# Designing a Minibinder for a GNAT Acetyltransferase

Tryptophan is the residue to notice on this target: several of these broad, flat, mostly nonpolar side chains lie within the site, close to charged neighbours. The target is a GNAT family N-acetyltransferase from Gammaproteobacteria, a member of a family of enzymes that move an acetyl group from acetyl-CoA to a substrate. The binder is a 63-residue minibinder. Every structure and every outcome here is computed; nothing has been measured.

Target sequence: MWTSWTLLGFGVWVIQCKDTQAIVGTCGFWQGYGWPRELTWWILPEFRGQGIATEASLCAIDHAYNQWHWERVETYMNDNNNAARALVEKLGGEIIHRARFSDGLERNVYHLPNTR

Starting binder sequence: QEISSKRDRLRLIGDEDSEDEEVIEMLQELPMLMRKKKFNDDDDDDEEDDEKILKLAKILLNR

Structure prediction before any mutation:
Amino acid sequence: MWTSWTLLGFGVWVIQCKDTQAIVGTCGFWQGYGWPRELTWWILPEFRGQGIATEASLCAIDHAYNQWHWERVETYMNDNNNAARALVEKLGGEIIHRARFSDGLERNVYHLPNTR
Amino acid sequence: QEISSKRDRLRLIGDEDSEDEEVIEMLQELPMLMRKKKFNDDDDDDEEDDEKILKLAKILLNR
Repeated sequence: MWTSWTLLGFGVWVIQCKDTQAIVGTCGFWQGYGWPRELTWWILPEFRGQGIATEASLCAIDHAYNQWHWERVETYMNDNNNAARALVEKLGGEIIHRARFSDGLERNVYHLPNTR
Repeated sequence: QEISSKRDRLRLIGDEDSEDEEVIEMLQELPMLMRKKKFNDDDDDDEEDDEKILKLAKILLNR
């Protein structure tokens, strides 16, 4: 994470609930070597289903567009990850193309809109 | 490096640079674990990976 922040100027944030100060997940951007940059997230299992991933992802996307001035925000997941697809669709994501990745698998690539 | 969600319930905490190379190496693992979760199906809920992600996130906060 810090290496990503140092090398690339972006990374993954830790999500903390203000009321309890509990760590509830992570959310942000990552680019694996040879892979497209992607929005990525993880929510601690007992905190799932509460809109936290949606709220954190909107915050990260807004920051990318409006503070970092990125021209596009994208993500991708395996076809069988129904939860990730549902989240991305809730964020207003739409498929822009389908790509073959270096692991040999094909995935839809989603664009995430600037909803300001 | 701290931003708040619009509903003001969440704080998203990032960091600038790490001075400790051992910490840097440990925290490079975090995004790879998050990708693994994003690439696994919904029924593959590996508690070991979840515990690792939480441990790494706590390291970030306690620096």

In the starting model, binder strand 2 runs beside target residues Trp13 to Cys17, and the loop before it meets Lys18 and Glu55. Binder helix 1 crosses Trp30, Trp35, Glu38 and Trp41, while helix 2 reaches Trp42 and Ile23. The template is the best design so far. Each step tries one or two changes on it, and a variant predicted to be better becomes the next template. Try to guess each result before reading on.

## Asp15→Glu

Does the Asp15→Glu variant show enhanced predicted affinity over the template?

Result: No, diminished; the template stays. This loop residue starts with only slight contact with target Trp5. Glu15 rests against Trp5 more fully, but two helix 2 contacts disappear: Asp50 with Pro45 and Leu54 with Ile23. The charge is unchanged, so the longer side chain probably gains less locally than the binder loses elsewhere.

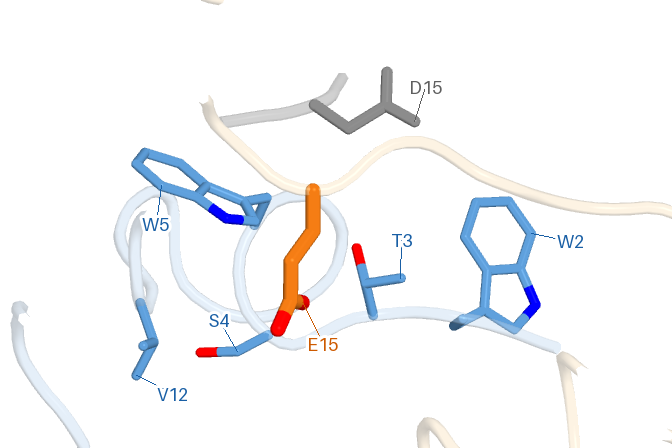
Close-up of Asp15→Glu with target residues Trp2, Thr3, Ser4, Trp5 and Val12; the old side chain is gray, the new one orange and the target blue. The close-ups each come from a single predicted structure, whose polar contacts are dashed; the text goes by what most predictions agree on, which may be fewer bonds.

## Met32→Glu/Met34→Phe

I'm deciding whether to order the Met32→Glu/Met34→Phe variant. Is it predicted to bind better or worse than the template?

Result: Worse; predicted binding drops, and the template stays. Both residues sit on helix 1. Met32 lies against Trp30, and Met34 touches Val12, Thr26, Thr40 and Trp41. The variant's modelled placement is too uncertain to read new contacts from. A negative charge beside Trp30 may suit the site poorly, but the pair cannot be separated.

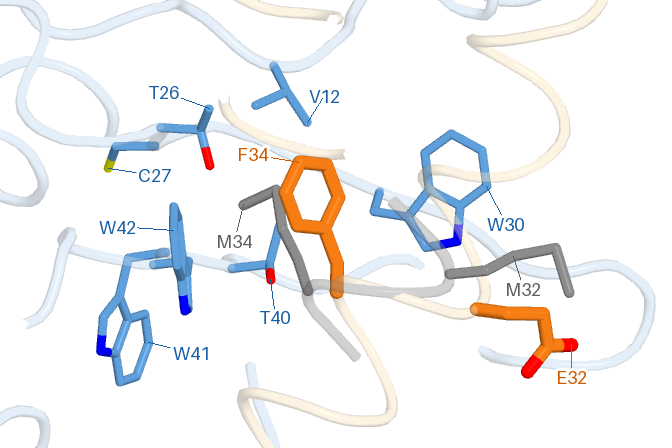
Close-up of Met34→Phe and Met32→Glu with target residues Val12, Thr26, Cys27, Trp30, Thr40, Trp41 and Trp42.

## Arg35→Asn/Phe39→Trp

Would you expect Arg35→Asn/Phe39→Trp to destabilise the binder–target complex?

Result: Yes, the complex is predicted to be destabilised; the template stays. On helix 1, Arg35 touches Trp30 and Trp35 and forms a salt bridge with Glu38. Phe39 lies among Trp35, Tyr76, Met77, Asn78 and Arg107. Neither replacement holds a lasting contact, and the binder settles differently on the target. Asn35 has no charge with which to keep the salt bridge, a likely part of the loss, though Trp39 may share in it.

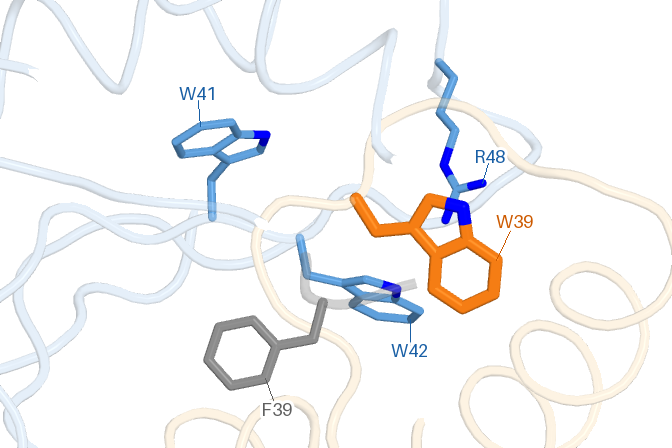
Close-up of Phe39→Trp with target residues Trp41, Trp42 and Arg48, the old binder laid onto the new pose.

## Met34→Glu

Evaluate the effect of Met34→Glu on the predicted affinity of the binder for the target.

Result: Predicted affinity decreases; the template stays. Met34 gives up its contacts with Val12, Thr26, Thr40 and Trp41, and Glu34 only grazes Trp42. The binder also shifts, losing the contact of Lys37 and the hydrogen bond of Asp50 with Trp42. A charged side chain is probably a poor match for this largely nonpolar patch. Here the change stands alone, so the drop belongs to it.

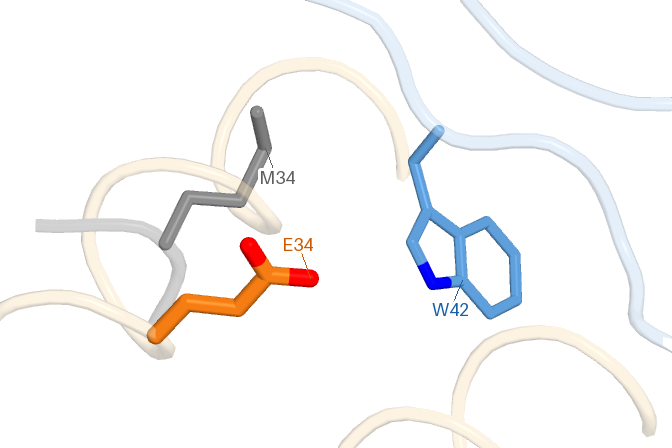
Close-up of Met34→Glu with target residue Trp42, the old binder laid onto the new pose.

## Arg35→Val/Leu60→Trp

Does the Arg35→Val/Leu60→Trp variant show enhanced predicted affinity over the template?

Result: No, diminished; the template stays. Val35 still touches Trp30 but loses Trp35 and the salt bridge with Glu38. On helix 2, Trp60 makes a fuller contact with Val14 than Leu60 does. Uncharged valine cannot replace the salt bridge, which may outweigh what Trp60 adds.

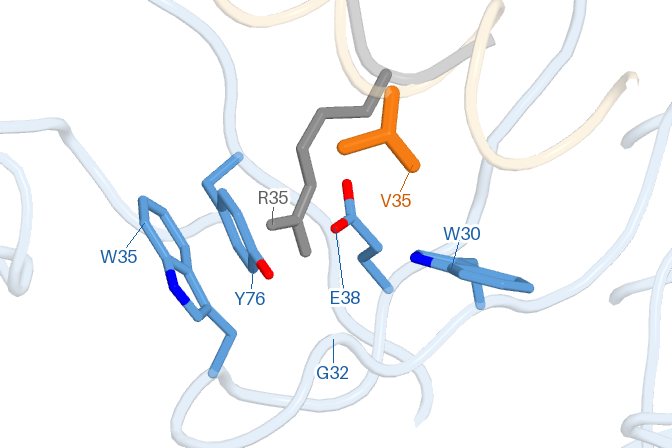
Close-up of Arg35→Val with target residues Trp30, Gly32, Trp35, Glu38 and Tyr76.

## Ala57→Asp

I'm deciding whether to order the Ala57→Asp variant. Is it predicted to bind better or worse than the template?

Result: Worse; predicted binding drops, and the template stays. Ala57, on helix 2, sits against Val14. Asp57 meets Trp42 instead, and the binder moves, costing Met34 its contacts with Val12 and Thr26. The likely reason is that a small nonpolar side chain suits Val14 better than a charged one.

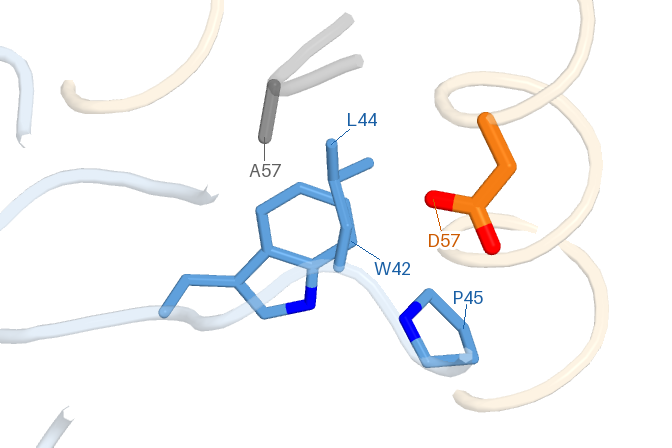
Close-up of Ala57→Asp with target residues Trp42, Leu44 and Pro45, the old binder laid onto the new pose.

## Leu10→Arg/Ile53→Tyr

Would you expect Leu10→Arg/Ile53→Tyr to destabilise the binder–target complex?

Result: Yes, the complex is predicted to be strongly destabilised; the template stays. Leu10, on strand 2, touches Ile15, Cys17, Glu55 and Ala56, while Ile53, on helix 2, touches Trp42. The variant has no dependable modelled placement. Putting a large charged side chain beside Ile15 and Ala56 is a plausible cause, but Tyr53 may contribute too.

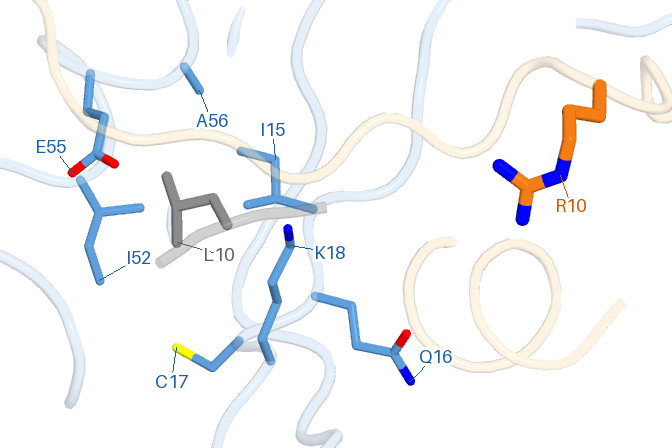
Close-up of Leu10→Arg with target residues Ile15, Gln16, Cys17, Lys18, Ile52, Glu55 and Ala56, the variant laid onto the earlier design's pose.

## Ser5→Thr/Asp41→Gly

Evaluate the effect of Ser5→Thr/Asp41→Gly on the predicted affinity of the binder for the target.

Result: Predicted affinity increases; this variant becomes the template. Both residues are in loops. Thr5 keeps the hydrogen bond and contact with Glu55 and adds Cys59, probably through its extra methyl group. Position 41 has only slight contact, with Asn80 before and Asn81 after. The two changes share the credit.

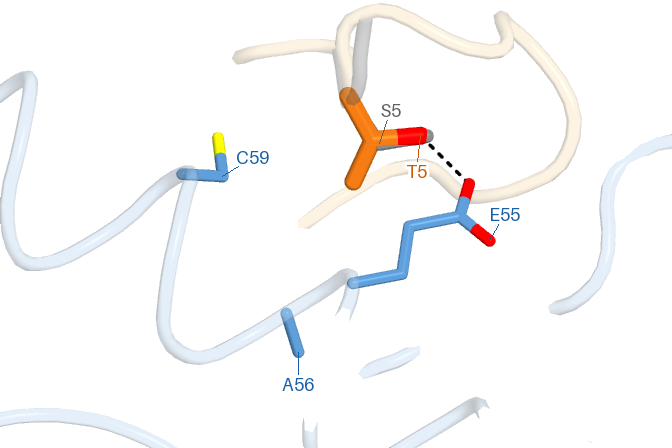
Close-up of Ser5→Thr with target residues Glu55, Ala56 and Cys59.

## Ser18→Ile/Lys37→Ala

Does the Ser18→Ile/Lys37→Ala variant show enhanced predicted affinity over the template?

Result: No, strongly diminished; the template stays. Loop residue Ser18 has faint contact with Met1, Trp2 and Thr3, and Lys37, on helix 1, lies against Trp42. Neither replacement keeps a lasting contact, and Met32 and Arg35 both lose Trp30. Alanine is probably too short to replace lysine at Trp42, though Ile18 could also be to blame.

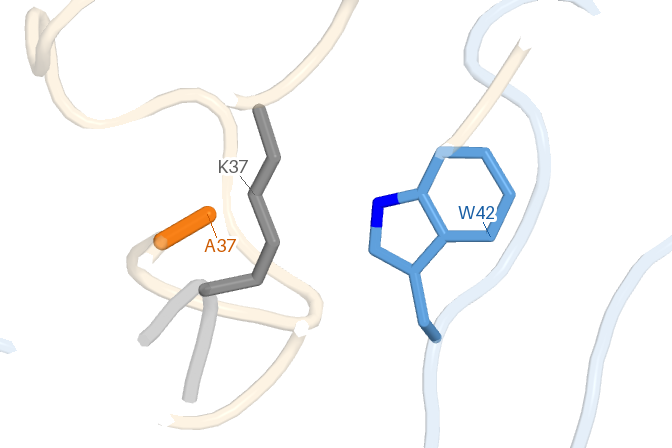
Close-up of Lys37→Ala with target residue Trp42.

## Leu12→Phe/Lys58→Ser

I'm deciding whether to order the Leu12→Phe/Lys58→Ser variant. Is it predicted to bind better or worse than the template?

Result: Much worse; predicted binding drops sharply, and the template stays. Leu12, on strand 2, fits among Trp13, Ile15, Ala56 and Cys59; Lys58, on helix 2, touches Ile23. No reliable placement emerges for the variant. Phenylalanine may be too bulky for leucine's place, but the pair leaves this unproven.

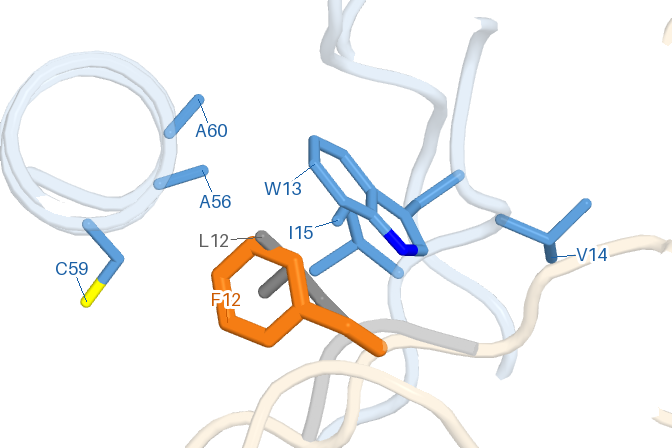
Close-up of Leu12→Phe with target residues Trp13, Val14, Ile15, Ala56, Cys59 and Ala60.

## Pro31→Ser

Would you expect Pro31→Ser to destabilise the binder–target complex?

Result: No, the complex is predicted to be stabilised; this variant becomes the template. Position 31, on helix 1, touches Trp30 with either residue. Elsewhere, contacts are lost: Leu12 with Ile15, Ile24 with Met1 and Leu60 with Val14. The contacts therefore don't explain the gain, although it belongs to this change alone.

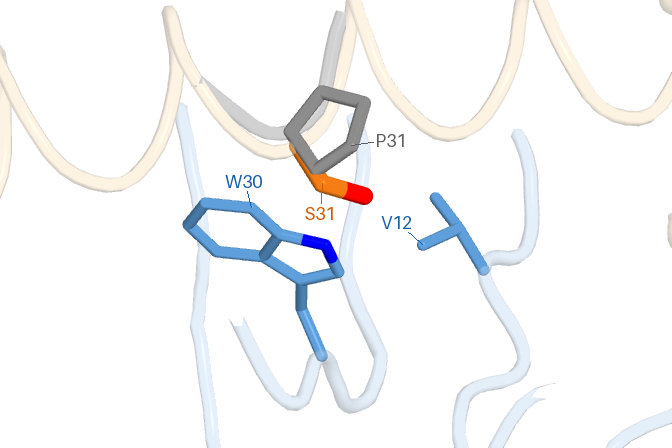
Close-up of Pro31→Ser with target residues Val12 and Trp30.

## Arg9→Gly/Met32→Ala

Evaluate the effect of Arg9→Gly/Met32→Ala on the predicted affinity of the binder for the target.

Result: Predicted affinity decreases; the template stays. Arg9, in the loop before strand 2, pairs with Lys18 backbone to backbone, and its side chain reaches the backbone of Gln50 and forms a salt bridge with Glu55. Gly9 keeps only the backbone pairing. Ala32 still touches Trp30. Losing the charged side chain at position 9 is the likelier cause, though Ala32 is not cleared.

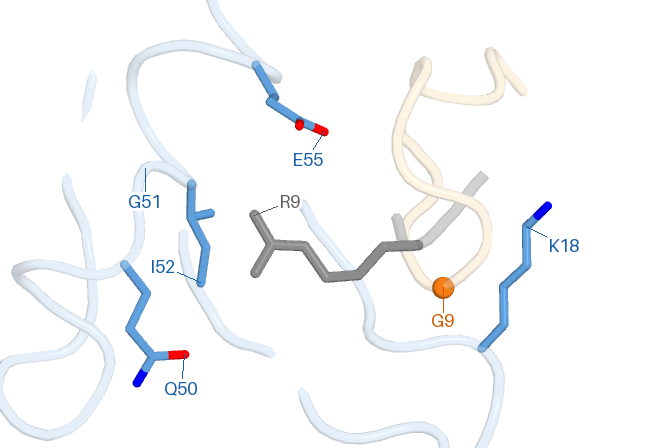
Close-up of Arg9→Gly with target residues Lys18, Gln50, Gly51, Ile52 and Glu55.

## Asp8→Gly/Arg35→Lys

Does the Asp8→Gly/Arg35→Lys variant show enhanced predicted affinity over the template?

Result: No, diminished; the template stays. Loop residue Asp8 trades its salt bridge with Lys18 for a hydrogen bond from the Gly8 backbone. Lys35 keeps Trp35 and the salt bridge with Glu38 and gains a hydrogen bond to Tyr76, but loses Trp30. The missing negative charge opposite Lys18 may matter most, though the pair cannot settle it.

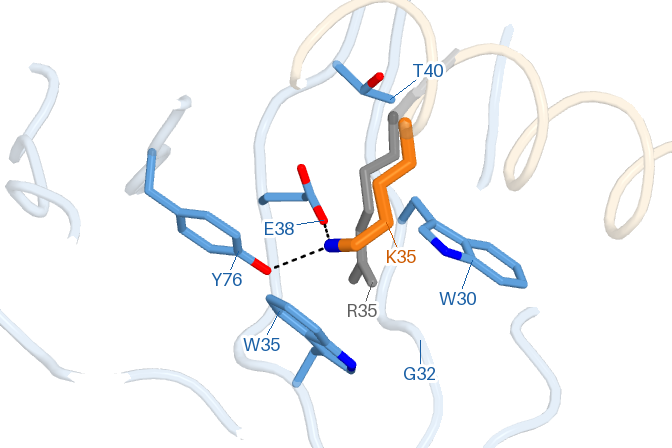
Close-up of Arg35→Lys with target residues Trp30, Gly32, Trp35, Glu38, Thr40 and Tyr76.

## Glu2→Val/Arg11→Gln

I'm deciding whether to order the Glu2→Val/Arg11→Gln variant. Is it predicted to bind better or worse than the template?

Result: Neither, it's predicted to be about the same; the template stays. Position 2, on strand 1, has no lasting target contact either way. On strand 2, Gln11 keeps the backbone pairing and side-chain hydrogen bond with Gln16 but loses the one to Gln21. Glutamine is also polar, which may be why little changes.

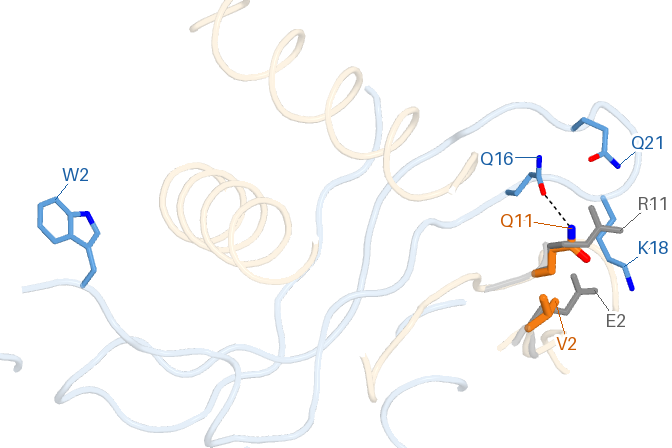
Close-up of Arg11→Gln and Glu2→Val with target residues Trp2, Gln16, Lys18 and Gln21.

## Phe39→Asp/Ile59→Glu

Would you expect Phe39→Asp/Ile59→Glu to destabilise the binder–target complex?

Result: No, the complex is predicted to be stabilised; this variant becomes the template. Asp39 gives up Phe39's contacts with Trp35, Tyr76 and Met77, keeps the backbone hydrogen bond to Asn78, and forms a salt bridge with Arg107. That opposite charge probably helps, despite nearby Asp103. Position 59, on helix 2, has no lasting contact before or after, but its share remains unknown.

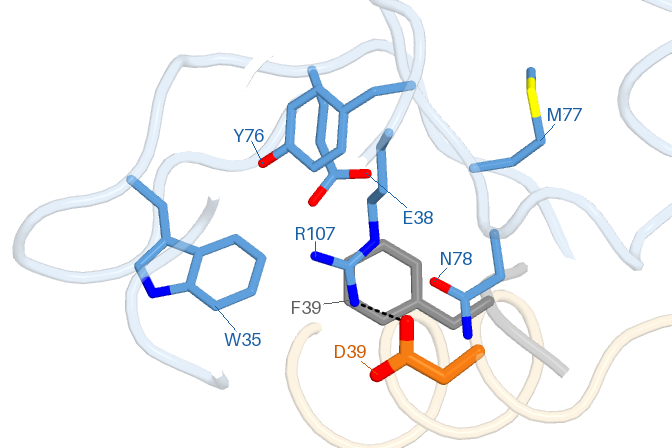
Close-up of Phe39→Asp with target residues Trp35, Glu38, Tyr76, Met77, Asn78 and Arg107.

## Asp8→Gly/Arg11→Val

Evaluate the effect of Asp8→Gly/Arg11→Val on the predicted affinity of the binder for the target.

Result: Predicted affinity decreases; the template stays. Gly8 again swaps the Lys18 salt bridge for a backbone hydrogen bond. Val11 loses the side-chain hydrogen bonds to Gln16 and Gln21, and its backbone pairing moves to Val14 as the binder shifts. Nonpolar valine cannot replace those side-chain bonds, a likely cost alongside the lost charge at position 8.

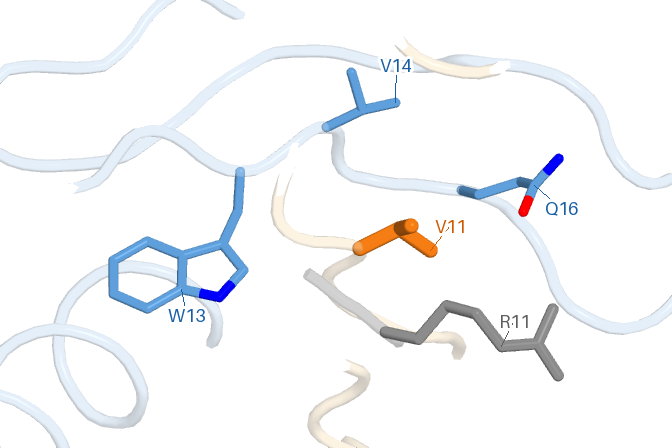
Close-up of Arg11→Val with target residues Trp13, Val14 and Gln16, the old binder laid onto the new pose.

## Asp42→Pro/Leu61→Ala

Does the Asp42→Pro/Leu61→Ala variant show enhanced predicted affinity over the template?

Result: Yes, enhanced; this variant becomes the template. Loop residue Asp42 hydrogen-bonds with Asn82 and the backbone of Ala83, whereas Pro42 only touches Asn81. On helix 2, Ala61 keeps Val14 but loses Ile23. Elsewhere, Leu12 regains Ile15, and Glu16 pairs with Ser4 backbone to backbone. The local contacts don't explain the gain, and neither change can claim it alone.

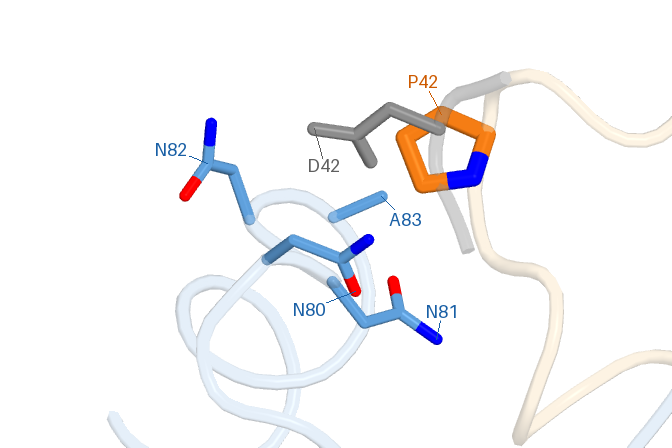
Close-up of Asp42→Pro with target residues Asn80, Asn81, Asn82 and Ala83.

## The Best Design

The template now in hand is the best design overall, predicted to bind far better than the starting one. It carries Thr5, Ser31, Asp39, Gly41, Pro42, Glu59 and Ala61.

Final binder sequence: QEISTKRDRLRLIGDEDSEDEEVIEMLQELSMLMRKKKDNGPDDDDEEDDEKILKLAKELANR

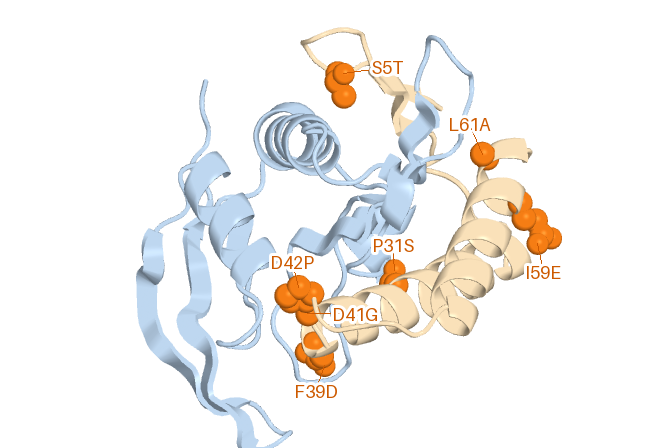
The whole final complex, with the target pale blue, the binder pale orange and the side chains that differ from the start shown as orange spheres.

## What This Target Wants from a Binder

The predictions favor nonpolar side chains where the target is nonpolar. Leucine at positions 10 and 12 serves the patch around Ile15 and Ala56, and methionine at 34 serves Val12, Thr26 and Trp41. Small alanine at 57 suits Val14. Acids fare worse at 34 and 57, each tested alone.

They also favor matched charges: Asp8 with Lys18, Arg9 with Glu55, Arg35 with Glu38 and, more tentatively, Asp39 with Arg107. Every replacement tried at 8, 9 and 35 does worse, but always alongside another change. Lys35 keeps its salt bridge and its variant still falls, so charge may not be all that matters there. Position 11 appears to tolerate glutamine; valine looks less suitable.

Lysine at 37 appears useful against Trp42, and serine at 31 is favored over proline. The benefits of Thr5, Gly41, Pro42, Glu59 and Ala61 come from paired changes, so treat them as promising rather than settled. Avoid trading a working contact for sheer size or reach: Glu15 gains contact with Trp5 and still does worse.